# Reshaping a minibinder against hydroxyacylglutathione hydrolase

The binder covers a surface of bacterial hydroxyacylglutathione hydrolase built mostly from loops, where histidines and acidic side chains lie beside a phenylalanine, a tyrosine and a proline. The starting design, an 87-residue minibinder, meets this surface mainly through its second and third helices.

Target sequence: MLRANQFRYADDNLGYVIHGEEEAMVVDGGAVAAIVSHLEGMKLALRYVASTHNHPDHTSGNADLMNRHGAVLLNPGALPDGFRVELDGHEIVVFRTPGHTEDSVCFYAEPFLFTGDTLFNGTIGNCFSGDERGFYRSVKKLMALPGSTIVYAGHDYVRNALAFAKTMAPDPEAFAACLRRYDPAHVFTHLDDELKVNPYLRFNDPKVVGILKEKGLPAATEWQRWQSLMTLE

Starting binder: SKEIYLKFNAKKVLDLLKIILKRVEETPVPDKLHQLKKDIIGVVEHNIQRVEAFMKEYGGEEIIEFKEKEVIALLRHIAKFYRRVAQ

Structure prediction before any mutation:
Amino acid sequence: MLRANQFRYADDNLGYVIHGEEEAMVVDGGAVAAIVSHLEGMKLALRYVASTHNHPDHTSGNADLMNRHGAVLLNPGALPDGFRVELDGHEIVVFRTPGHTEDSVCFYAEPFLFTGDTLFNGTIGNCFSGDERGFYRSVKKLMALPGSTIVYAGHDYVRNALAFAKTMAPDPEAFAACLRRYDPAHVFTHLDDELKVNPYLRFNDPKVVGILKEKGLPAATEWQRWQSLMTLE
Amino acid sequence: SKEIYLKFNAKKVLDLLKIILKRVEETPVPDKLHQLKKDIIGVVEHNIQRVEAFMKEYGGEEIIEFKEKEVIALLRHIAKFYRRVAQ
């Protein structure tokens, strides 16, 4: 079974080591020194250096990590949907999730989902690709995964994300649990929590539909509601 | 669907991107705008790197192309950023 370790860098950036007994893959490896120390301490061979998308704060460590011998760079723009990476006899599945950028991908090492800037804990990314319909489809693709999926995002935006989520009539118990469980030393949610709390995933919730109508925003179709939500912050 | 591209002189768009980067970086923001500020900086830095690589290969007086959707998206986010800062 693969394991994952989270590394904070540059204030709110989150990077990851995915590993088995002998081999490792880095995702968004900006925490170079901490990642290298971890790989050495665990005696792991770095096989892959990967990024969720092309923004420099998610690629900044790649050159330094590639100076580690034997590693293959997994360029997000070159990875087809459903591509499978083998690591210590286990598979990591690539999902193409265009929206934040055209080249955005998620890595799925069950039960861990590495979402970069597509899906955060409590919010979603800004759509810099300009492809809002593509981003909508990408988000819905992730929502179809098992509710037990662990969401490992590219940034810790939790405090501000939950401040906005509170204004969107979330399930009170699910919201309170997300607040209680927040730990800046290990930032994650389950997808089921995201479905209950993240306003950008709650576009079919009658409470959210009502809020959009009160604000005079289009709410008749699912697509309209998602577009309307994208305008609120 | 048919993709629309906008054309720019590489040196001129690089100069513009660097001005935008500096202006956004130096704008103080409340915590609620941190995500938007950081994301705009990331997009602008990526495009600076892209234009610099293009100029190294082809020269600064050459024409570089950008997808219209991406240009419009960046401009809309920058406008939103400054509107929100002013509130």

Every structure and every shift in binding described here comes from computation, with no measurement to confirm it. Each round applies substitutions to the baseline, the best binder so far.

## Round 1: I40A/L74S

I40A/L74S is predicted to weaken binding greatly. In the baseline, I40 on helix 2 rests against target F128, which L74 on helix 3 grazes. The variant has no reliable placement. Lost hydrophobic cover around the ring is a plausible cause, though neither substitution is isolated.

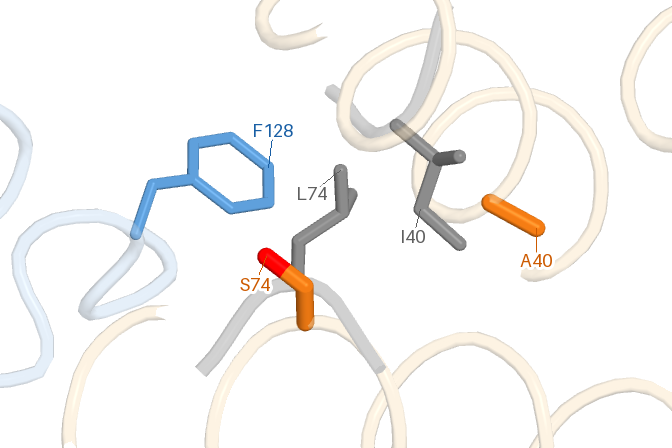
I40A/L74S beside target F128, with old side chains gray, new ones orange and target residues blue. In every panel, a dashed line is a polar contact in that particular model; only those that persist from model to model count as bonds in the text.

## Round 2: V43I/A73F

With V43I/A73F, predicted binding weakens sharply. Binder V43 lies against target H55 and F128, and binder A73 also meets F128. Both substitutions add bulk and may crowd that ring, but no trustworthy complex emerges to show it.

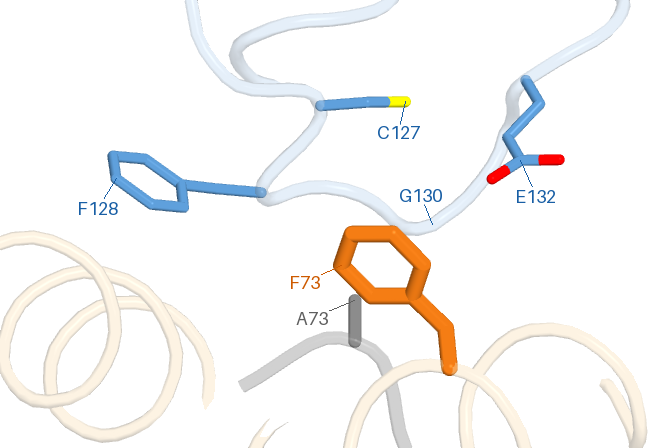
A73F with target C127, F128, G130 and E132.

## Round 3: K69Y

K69Y alone is predicted to weaken binding severely. The helix 3 lysine leans on target G130, while the tyrosine variant cannot be placed with confidence. A rigid ring may suit this loop less well than a flexible, positive side chain.

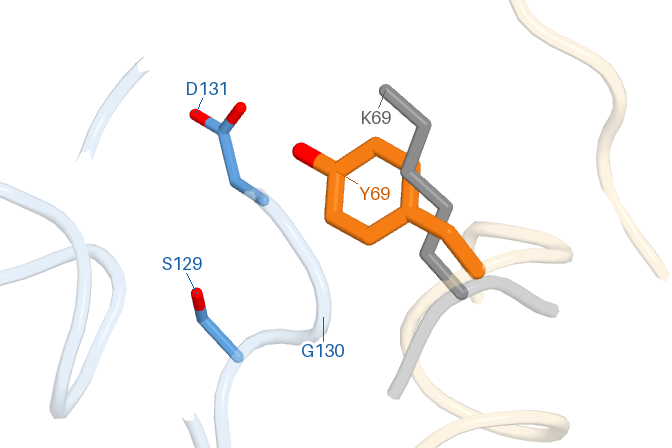
K69Y with target S129, G130 and D131.

## Round 4: L74E

L74E leaves predicted binding about the same, so the starting design remains the baseline. Leucine and glutamate both merely brush target F128, which may explain the tolerance. This also hints that I40A is the costlier half of round 1, although serine need not behave like glutamate.

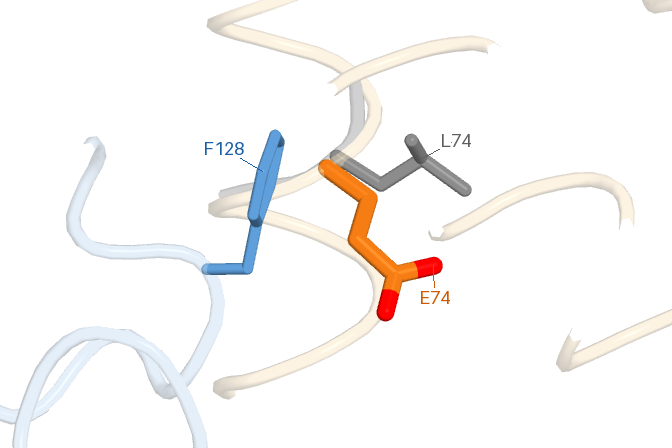
L74E beside target F128.

## Round 5: H46Y/E70M

H46Y/E70M is predicted to strengthen binding and becomes the baseline. On helix 2, H46 hydrogen-bonds to the backbone of target N54 and touches target P56. Tyrosine keeps both partners and also reaches target H55. On helix 3, methionine retains the contact with target S129 while removing a negative charge near target E102. Broader packing, relieved repulsion or both could contribute.

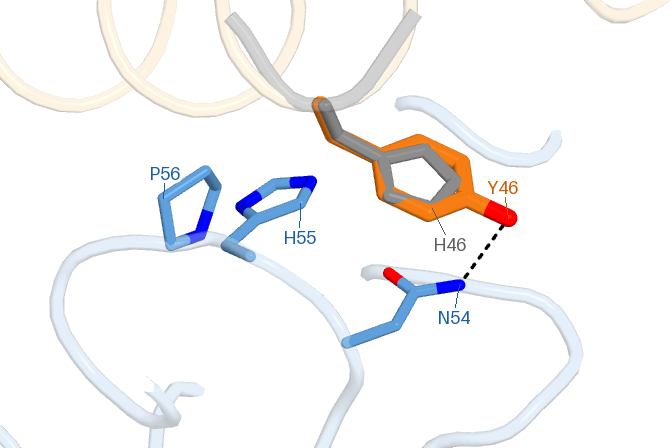
H46Y with target N54, H55 and P56.

## Round 6: Q35M/K69E

Q35M/K69E is predicted to weaken binding considerably. On helix 2, methionine adds contacts with target F120 and T123 but gives up glutamine's hydrogen bond to the backbone of target I124. Binder D39 also loses a hydrogen bond to target Y157. Binder position 69 touches only lightly before and after, yet now carries a negative charge near target D131. Lost bonds or repulsion could be responsible.

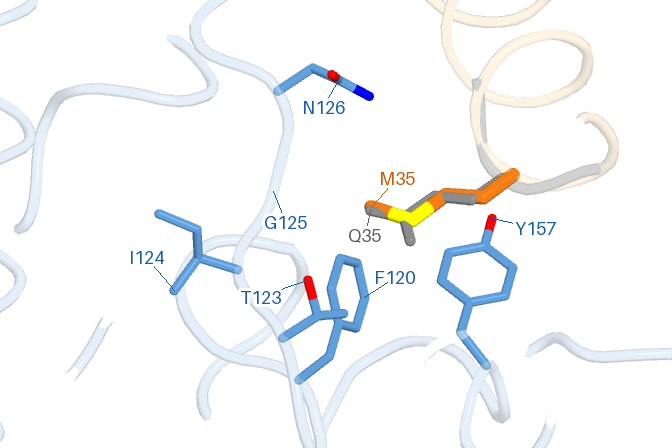
Q35M with target F120, T123, I124 and Y157.

## Round 7: D39N/A73N

After D39N/A73N, computed binding is far weaker, with no dependable bound arrangement. Baseline D39 hydrogen-bonds to target N126 and Y157 but sits near the like charge of target D117. Neutralizing it looks chemically mild, so suspicion falls on replacing the small A73 against target F128, although the pair cannot be separated.

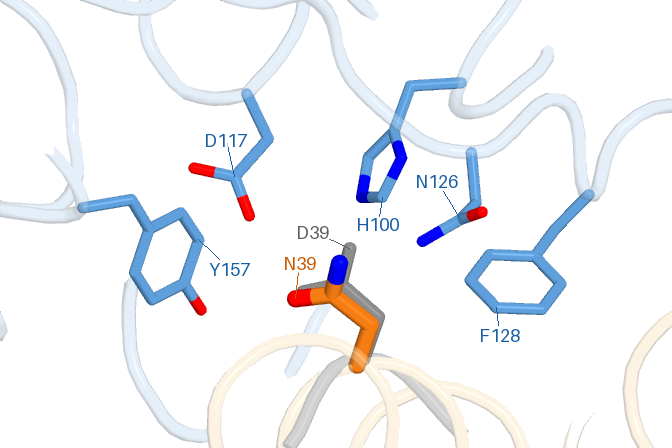
D39N, with the variant laid onto the earlier design's pose, near target D117, N126, F128 and Y157.

## Round 8: K38L/V43L

K38L/V43L brings a large predicted weakening. Binder K38 forms a salt bridge with target D12 and hydrogen bonds to target N13 and the A10 backbone, none of which a leucine side chain can make. V43L may also crowd target H55 and F128. The variant's placement is too uncertain to distinguish these effects.

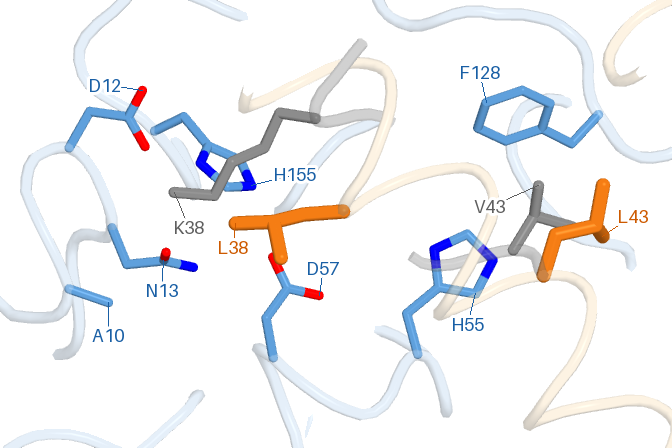
K38L/V43L with target A10, D12, N13, H55 and F128.

## Round 9: G42A

G42A is predicted to strengthen binding and is carried forward. The helix 2 glycine hardly reaches target H55 and P56, whereas alanine settles against H55. Binder K38 also packs more closely with target D12. The methyl group probably fills a small gap and may steady the helix.

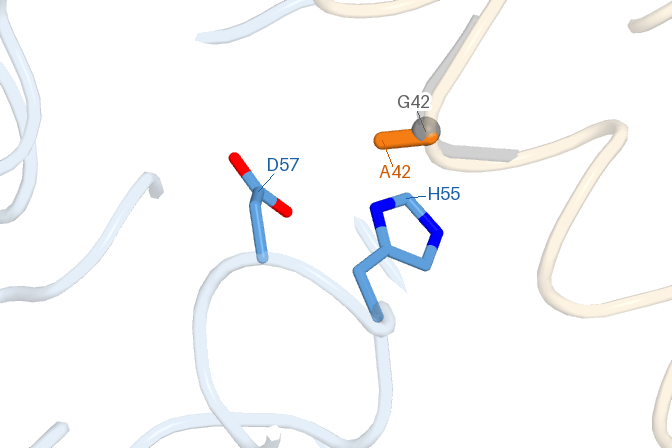
G42A with target H55 and D57.

## Round 10: Q35K/D39G

Predicted binding strengthens with Q35K/D39G, and both substitutions join the baseline. Lysine keeps the hydrogen bond to the target I124 backbone and the contact with target Y157. It adds packing against target F120 and T123, a hydrogen bond to T123 and a salt bridge with target E233.

Glycine surrenders the hydrogen bond to target N126 but removes the charge near target D117. Better charge matching at either site may outweigh the contacts lost, which include some made by binder K38 and V43.

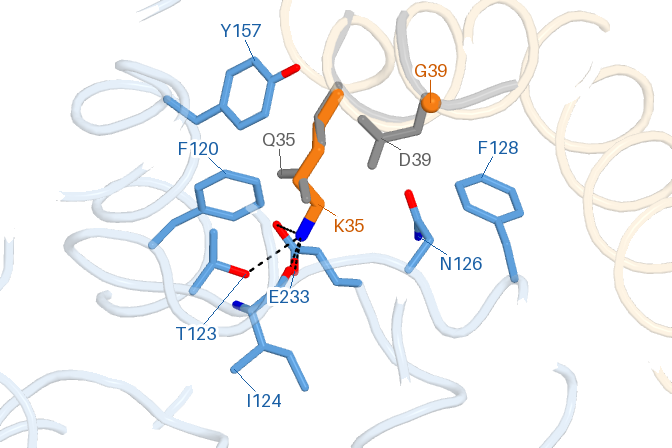
Q35K/D39G with target F120, T123, I124, N126, F128, Y157 and E233.

## Round 11: H77N

H77N makes little difference to predicted binding and is not kept. The helix 3 histidine lies against target N126 and F128. Asparagine keeps the F128 contact and hydrogen-bonds to the backbone of target C127, apparently an even trade.

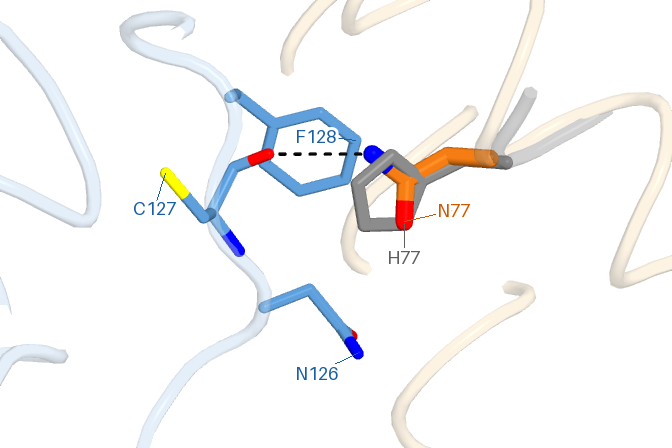
H77N with target N126, C127 and F128.

## Round 12: Y46H/M70L

Under Y46H/M70L, predicted binding holds steady and the baseline stays. Histidine, like tyrosine, engages target N54 and P56. Leucine rests on target E102 and S129, where methionine now makes only glancing contact with the target. Since histidine returns without evident cost, removing binder E70 may be the more important part of round 5, unless leucine is masking a loss.

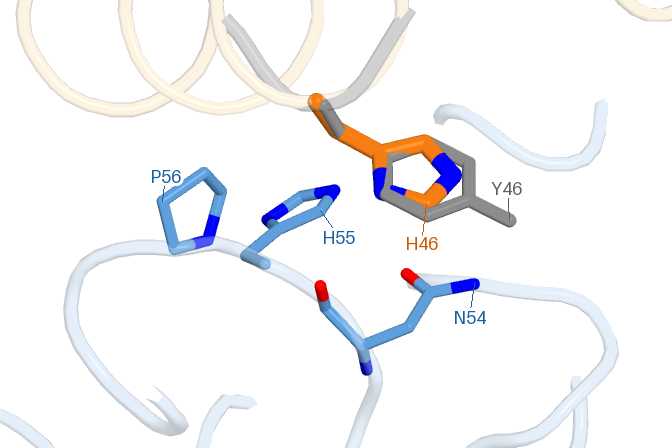
Y46H with target N54, H55 and P56.

## Round 13: G39V/K69Y

G39V/K69Y is predicted to weaken binding drastically, leaving no credible docked structure. In the baseline, G39 skims target F128 and K69 skims the target loop from S129 to D131. K69Y is already damaging alone in round 3, so this result says little about valine.

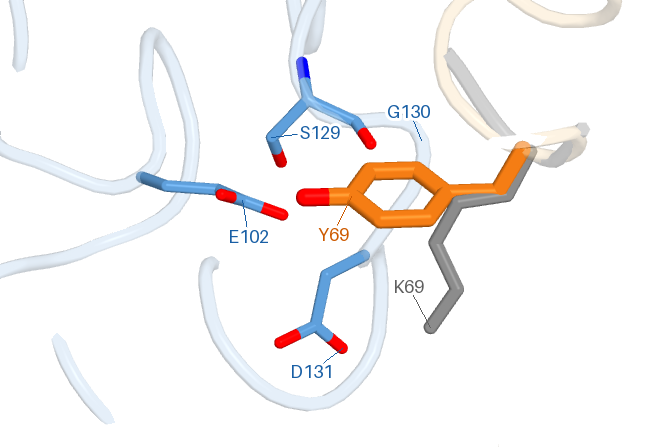
K69Y, with the variant laid onto the earlier design's pose, near target E102, S129, G130 and D131.

## Round 14: A42E

A42E is predicted to weaken binding. Alanine's contact with target H55 gives way to a glutamate lying against target D57 and close to target D117. Repulsion among these carboxylates is the likely cost.

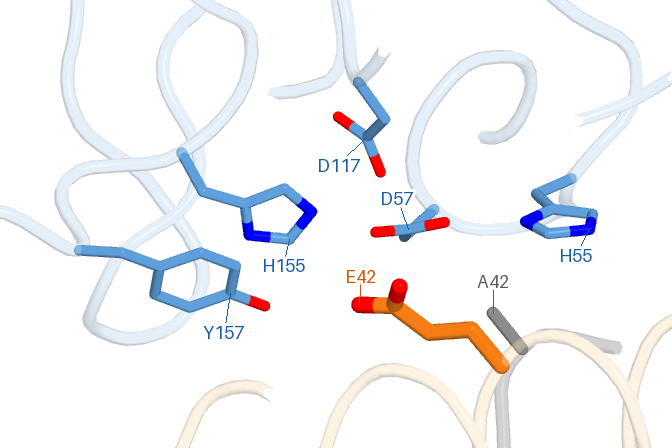
A42E with target H55, D57 and D117.

## Round 15: K32S

K32S has no appreciable effect on predicted binding and is set aside. Either side chain at this helix 2 position scarcely reaches target N160, consistent with a peripheral role. A backbone hydrogen bond to N160 shifts from binder D31 to K35.

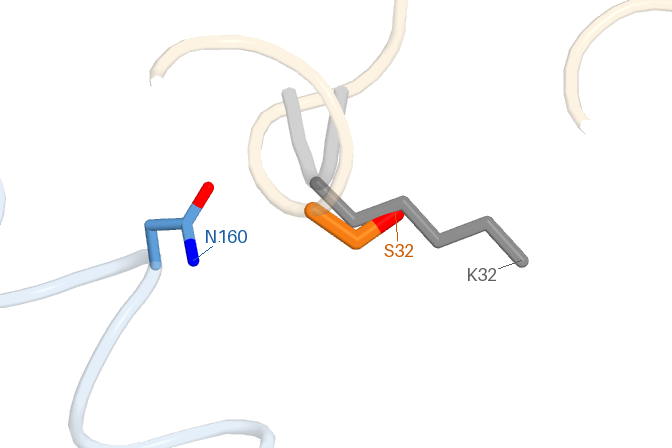
K32S beside target N160.

## Round 16: D31S/H77L

With D31S/H77L, predicted binding is essentially unchanged, and the baseline stands. Serine keeps the backbone hydrogen bond to target N160 and adds one through its side chain. Leucine covers target N126 and F128 as histidine does. Further contacts appear elsewhere, and the contacts alone do not explain the lack of gain.

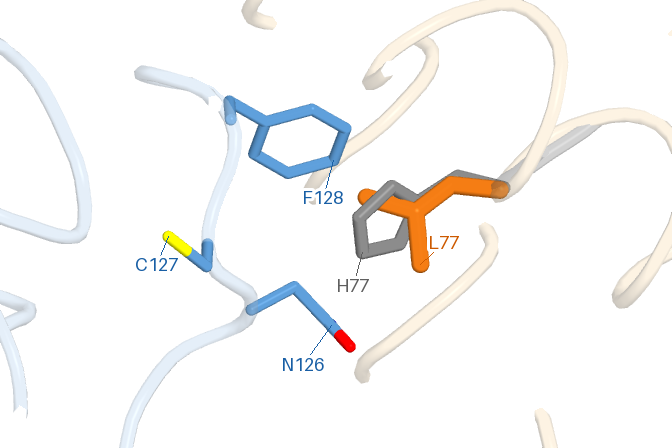
H77L with target N126, C127 and F128.

## Round 17: K35W/G39F

K35W/G39F is predicted to weaken binding greatly. The binder adopts a different pose, with both new rings against target Y48 and V72. Lysine's bonds to target T123, I124 and E233 are gone. The original site probably cannot accommodate one or both aromatics.

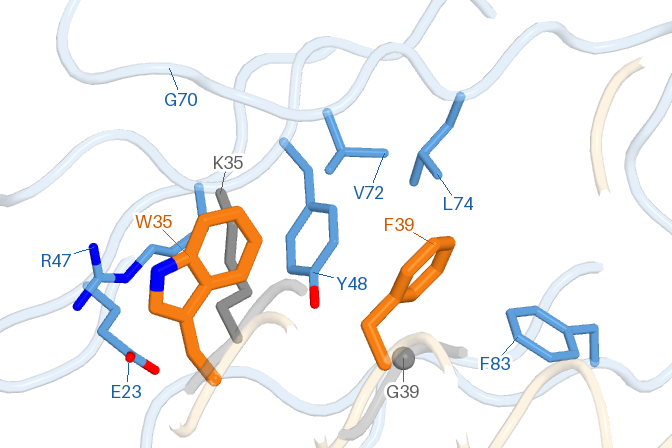
K35W/G39F, with the old binder laid onto the new pose, near target R47, Y48, V72, L74 and F83.

## The final design and what the target favors

The best design is the round 10 baseline, carrying Q35K/D39G/G42A/H46Y/E70M. Its interface is modelled confidently, and its predicted binding is far stronger than at the start.

Final binder: SKEIYLKFNAKKVLDLLKIILKRVEETPVPDKLHKLKKGIIAVVEYNIQRVEAFMKEYGGEEIIEFKEKMVIALLRHIAKFYRRVAQ

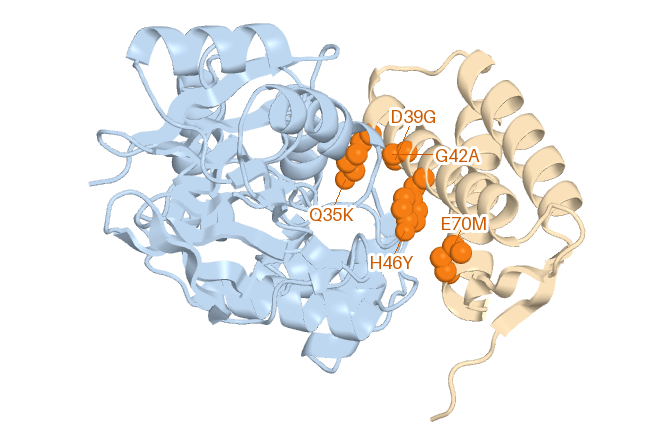
The whole final complex, with the target pale blue, the binder pale orange and side chains that differ from the start as orange spheres.

The predictions favor an interface led by binder helix 2, with positive side chains facing the target's acids: K35 reaches target E233 while bonding to the I124 backbone, and K38 pairs with target D12. From a strand, binder K67 similarly meets target E102.

Around target F128, they favor the compact hydrophobic set of binder I40, V43 and A73, although these positions are only ever changed in pairs of substitutions. Alanine suits binder position 42 against target H55, and glycine serves at 39 alongside K35. At binder position 46, a hydrogen-bonding ring fits target N54 and P56, while 70 takes an uncharged, hydrophobic side chain. Binder positions 31, 32, 74 and 77 tolerate the alternatives tried.

The predictions argue for keeping binder K69, and for avoiding acidic side chains near target D57, D117 and E102, extra bulk around target F128, and paired aromatics at binder positions 35 and 39.